# Designing a minibinder against a DUF924 protein

This site on a DUF924 domain-containing protein from Ponticaulis poses a mixed chemical problem. Exposed aromatic rings lie among serines and charges of both signs, so a binder must cover oily surface while accommodating polar groups that give up their water.

Target sequence: MTAADNKDAIDFLDFWLSAGPSKWFSGGEAFDEKCRAYEALWEKGAAGELDSWADTASGMLSLIILLDQIPRNIFRGDAKQFSTDAKALDLARVAIERGDDKTQMMPTRNFFYLPFMHSEDLADQQLCCDLLRPLNSREHYYFALVHMDAIARFGRFPHRNKMLGRETTEAEKAYMKSGGFGA

Starting 66-residue minibinder: SDEELREFLADIGMTEEQFEESLENLVEEMRKKGLSDEQIQQIVDAIQKEPSALLFFLMRYFPRMF

All structures and binding effects here are model predictions, and experiments might show something different. Each round alters the binder and compares it with the current lead, initially the starting design.

## Round 1: M14->I

Given M14->I, the variant is expected to bind far more weakly than the current lead. The loop methionine rests against target P21 and F25, whereas the isoleucine variant cannot be placed reliably. Branching near the backbone may fit poorly here.

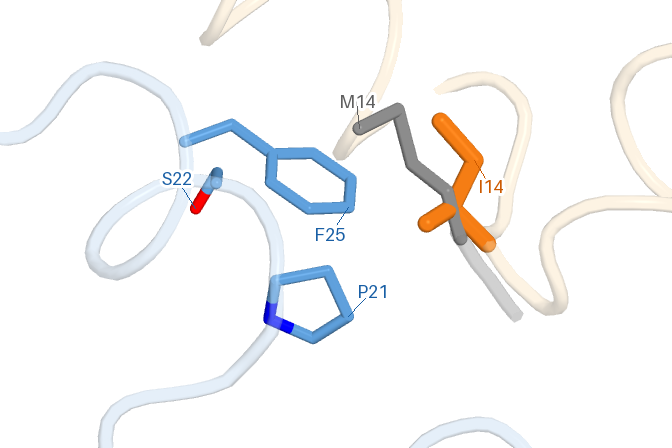
M14->I beside target P21, S22 and F25, with the old side chain gray, the new one orange and target residues blue. Here and below, any dashes link polar atoms that lie close in one sampled model; the discussion ignores those that don't recur across predictions.

## Round 2: E21->S and N25->Y

With E21->S and N25->Y, predicted affinity goes down. In helix 2, serine gives up the glutamate's salt bridge to target K23 and hydrogen bond to target S22. Tyrosine hydrogen-bonds to K23 but drops the asparagine's bonds to target S26. Either change could be responsible.

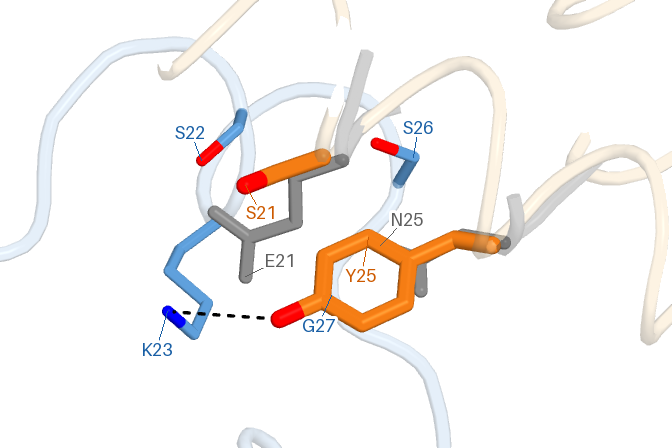
E21->S and N25->Y near target S22, K23 and S26.

## Round 3: M14->F and F66->Y

It would seem that M14->F with F66->Y leaves predicted affinity much lower. F14 still reaches target P21 and F25. At the binder's C-terminus, tyrosine gains a hydrogen bond to target H140 but loses contact with target F181 and the backbone bond to target H147. Added bulk at either position may disturb the fit.

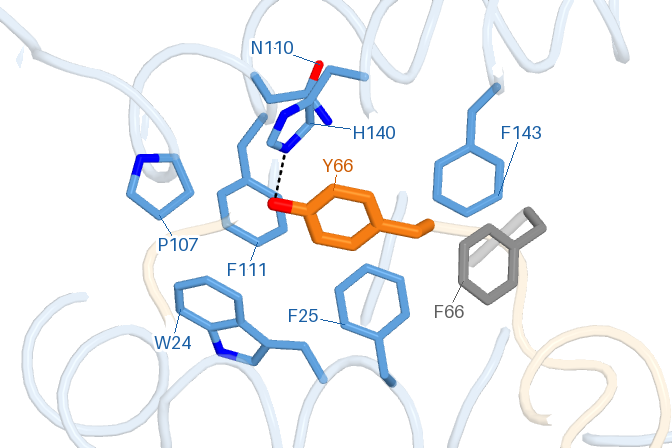
F66->Y among target F25, H140 and F143.

## Round 4: G13->V

G13->V weakens modelled binding. Valine meets target P107, which the loop glycine only grazes, but contacts with target W24, S26 and R72 fade elsewhere. The loop may need glycine's conformational freedom.

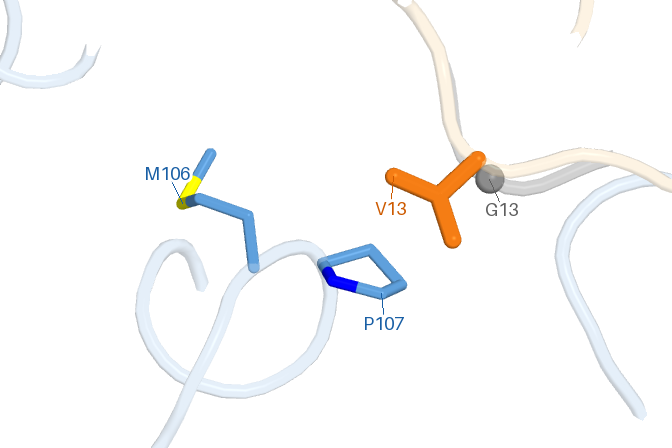
G13->V beside target M106 and P107.

## Round 5: D11->K and I12->M

Given D11->K and I12->M, binding is expected to fall short of the current lead's. In helix 1, D11 hydrogen-bonds to target S137 and the backbone of target R138 and E139, and lysine loses these bonds. Methionine keeps isoleucine's contacts with target F25 and H140, so suspicion falls on the lysine, though it is not isolated.

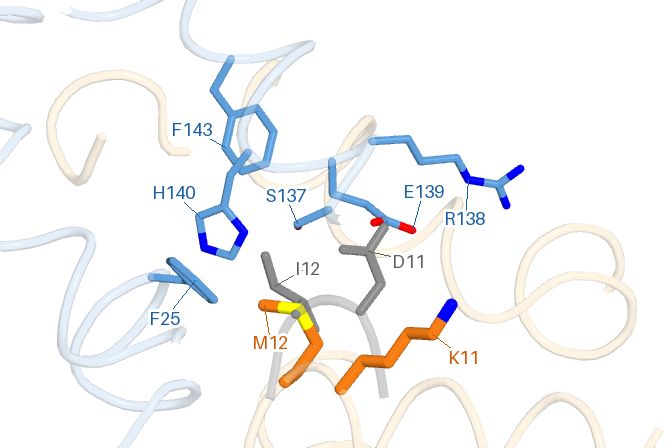
D11->K and I12->M near target F25, S137, E139 and H140.

## Round 6: M14->T

With M14->T, predicted affinity drops sharply. Once again no dependable pose emerges. Threonine, like isoleucine, is short and branched, suggesting that methionine's flexible reach helps it cover target P21 and F25.

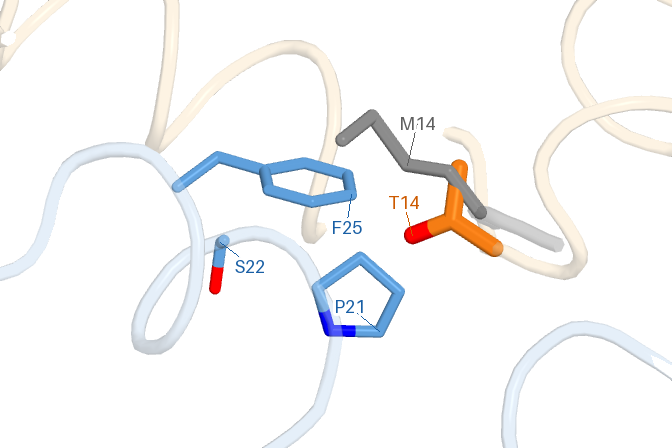
M14->T beside target P21, S22 and F25.

## Round 7: M59->Q

M59->Q appears to leave predicted affinity about where it was. In helix 4, methionine lies against target Y142, F143 and V146, while the similarly long glutamine lies against F143 and target F181. The exchange may roughly balance, but the current lead keeps methionine.

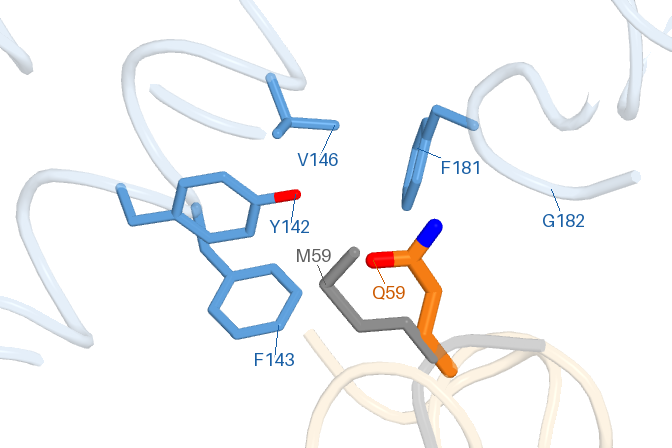
M59->Q near target Y142, F143, V146 and F181.

## Round 8: F8->E and E21->R

Together, F8->E and E21->R weaken modelled binding. F8, in helix 1, leans on target E139, and E21 pairs with target K23. Neither replacement holds a lasting contact, plausibly because each now faces its own charge. Binder D11 also loses its bond to target S137.

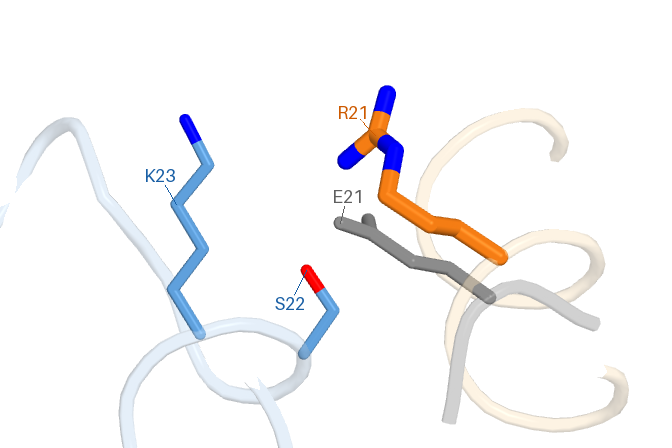
E21->R near target S22 and K23.

## Round 9: E21->L

Given E21->L, the variant is expected to bind less well than the current lead. Leucine still touches target S22 but can neither hydrogen-bond to it nor pair with target K23. This single change suggests that the carboxylate itself matters.

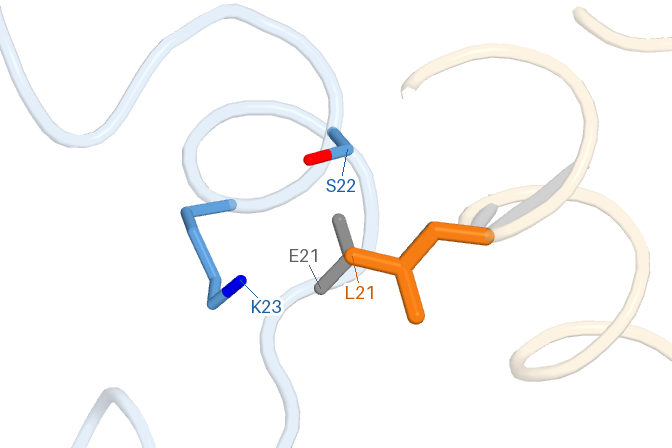
E21->L beside target S22 and K23.

## Round 10: R64->E

With R64->E, predicted affinity rises sharply. In the C-terminal loop, arginine hydrogen-bonds to target N73 and the backbone of target W24, but crowds target R72 and R76. Glutamate forms a salt bridge with R76, and its backbone bonds to R72. Turning repulsion into attraction probably outweighs the lost bonds. This variant becomes the current lead.

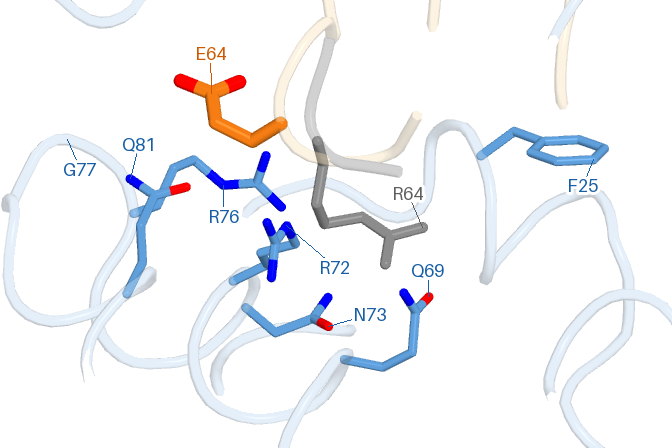
R64->E among target R72, N73, R76 and Q81.

## Round 11: D11->K and I12->E

It would seem that D11->K with I12->E leaves predicted affinity far lower. Lysine forms a salt bridge with target E139 but forfeits the aspartate's hydrogen bonds. Glutamate bonds to target H140, yet sits near E139's like charge and abandons isoleucine's packing against target F25 and F143. The new polar contacts apparently cannot repay these costs.

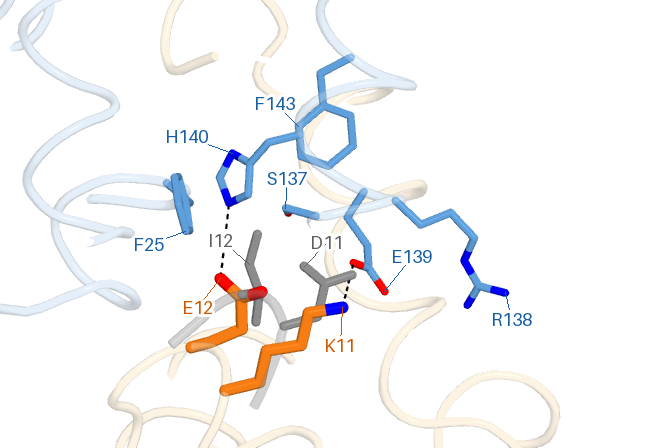
D11->K and I12->E near target F25, E139, H140 and F143.

## Round 12: Q18->Y and S22->Y

Q18->Y with S22->Y greatly weakens modelled binding. Binder position 18 loses its hold on target P21 and S22. Binder Y22 trades serine's hydrogen bond to target S26 for packing and a bond to the target F25 backbone, while binder E21 lets go of target S22. The rings may be too bulky for this face of helix 2.

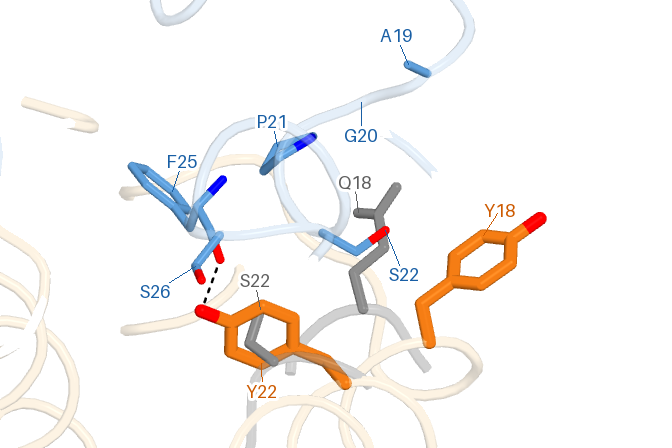
Q18->Y and S22->Y near target P21, S22, F25 and S26.

## Round 13: D11->A

Given D11->A, binding is expected to fall below the current lead's. Alanine only brushes target E139 and cannot hydrogen-bond to the target S137–E139 stretch as aspartate does. As the lysine variants also suggest, those bonds seem worth the nearby like charge.

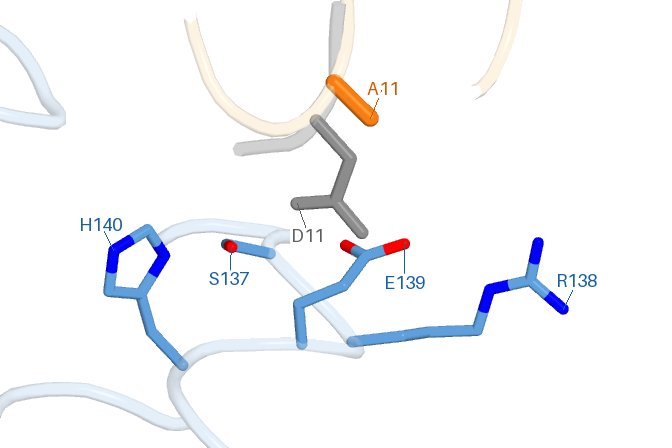
D11->A beside target S137, R138 and E139.

## Round 14: F62->P and P63->G

With F62->P and P63->G, predicted affinity falls steeply. Position 62 leaves target S26, and glycine loses most of proline's contact with target H159 and G182. Moving the rigid proline probably reshapes the loop, since binder E64 and M65 also lose contacts with target R72.

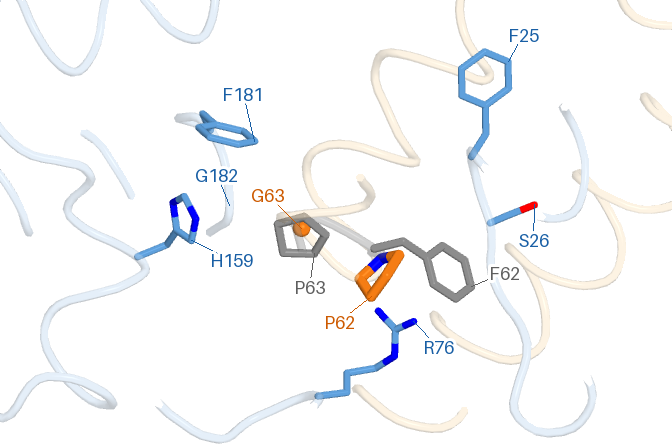
F62->P and P63->G near target S26, H159 and G182.

## Round 15: K49->R

K49->R seems to leave predicted affinity essentially unchanged. This helix 3 position keeps its charge and has no persistent target contact with either side chain. The current lead retains lysine.

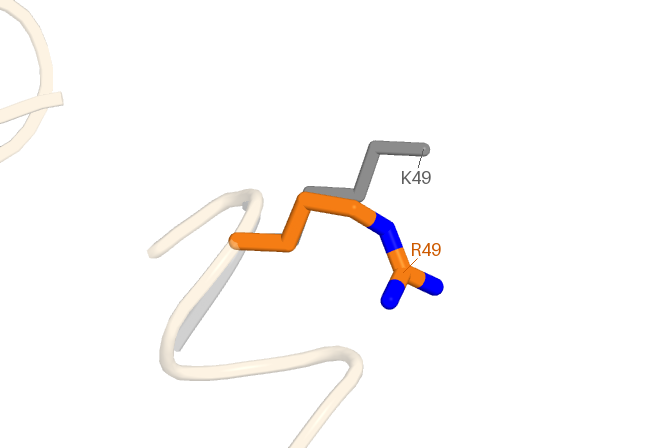
K49->R, with no target residue close enough to draw.

## Round 16: E21->R and F62->L

E21->R with F62->L strongly weakens modelled binding. Arginine again loses the glutamate's contacts with target S22 and K23, while leucine touches target S26 as phenylalanine does. The charge reversal is a likely contributor, but the contacts do not fully explain so large a drop.

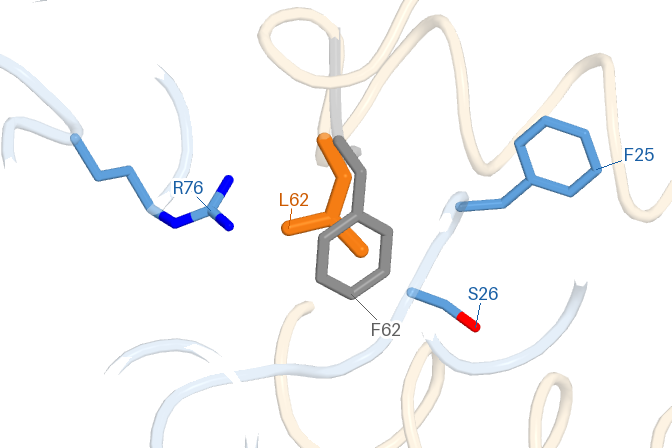
F62->L near target F25, S26 and R76.

## Round 17: F56->K and M65->N

Given F56->K and M65->N, the variant is expected to surpass the current lead in binding. In helix 4, lysine lies against target Y142, which phenylalanine scarcely reaches. In the loop, methionine only packs against target F25, R72 and R76, whereas asparagine hydrogen-bonds to R76 and the F25 backbone. Binder E64 trades its bond to R72 for one to the target G77 backbone. Either change may supply the gain, and both are kept.

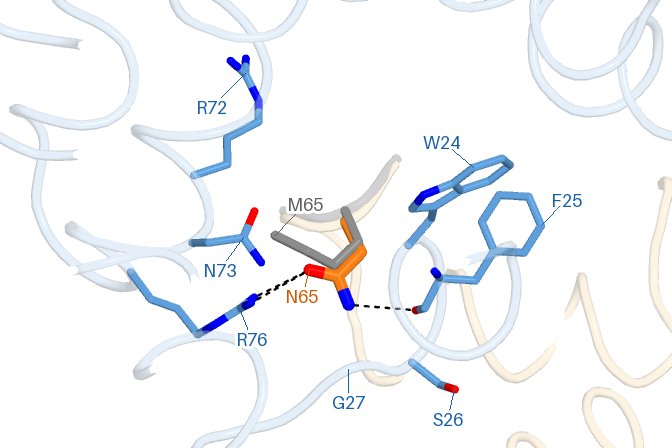
M65->N among target F25, R72 and R76.

## What this target wants

The best design carries F56->K, R64->E and M65->N, and is predicted to bind far better than the start, with a confidently modelled interface.

Final sequence: SDEELREFLADIGMTEEQFEESLENLVEEMRKKGLSDEQIQQIVDAIQKEPSALLKFLMRYFPENF

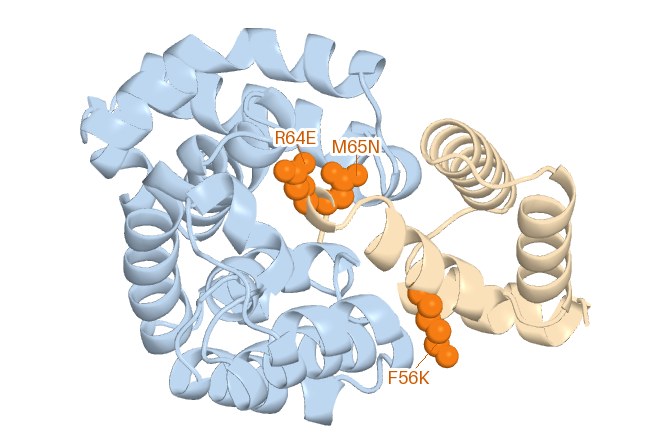
The final complex, with the target pale blue, the binder pale orange and the changed side chains as orange spheres.

The predictions favor nonpolar cover for target F25 and F143, supplied by binder I12, M14, L55 and F66. Methionine is preferred at position 14, while position 59 also tolerates glutamine.

Around this core, they favor acidic binder side chains: D11 for hydrogen bonds to target S137–E139, E21 opposite target K23, and above all E64 opposite target R76. Compact polar residues at binder positions 22 and 25 suit target S26. Binder N65 and K56 are favored as a pair, facing target R76 and Y142 respectively.

The predictions argue against positive charge at binder positions 11, 21 and 64, short branched residues at 13 or 14, paired tyrosines at 18 and 22, and rearranging the F62–P63 loop.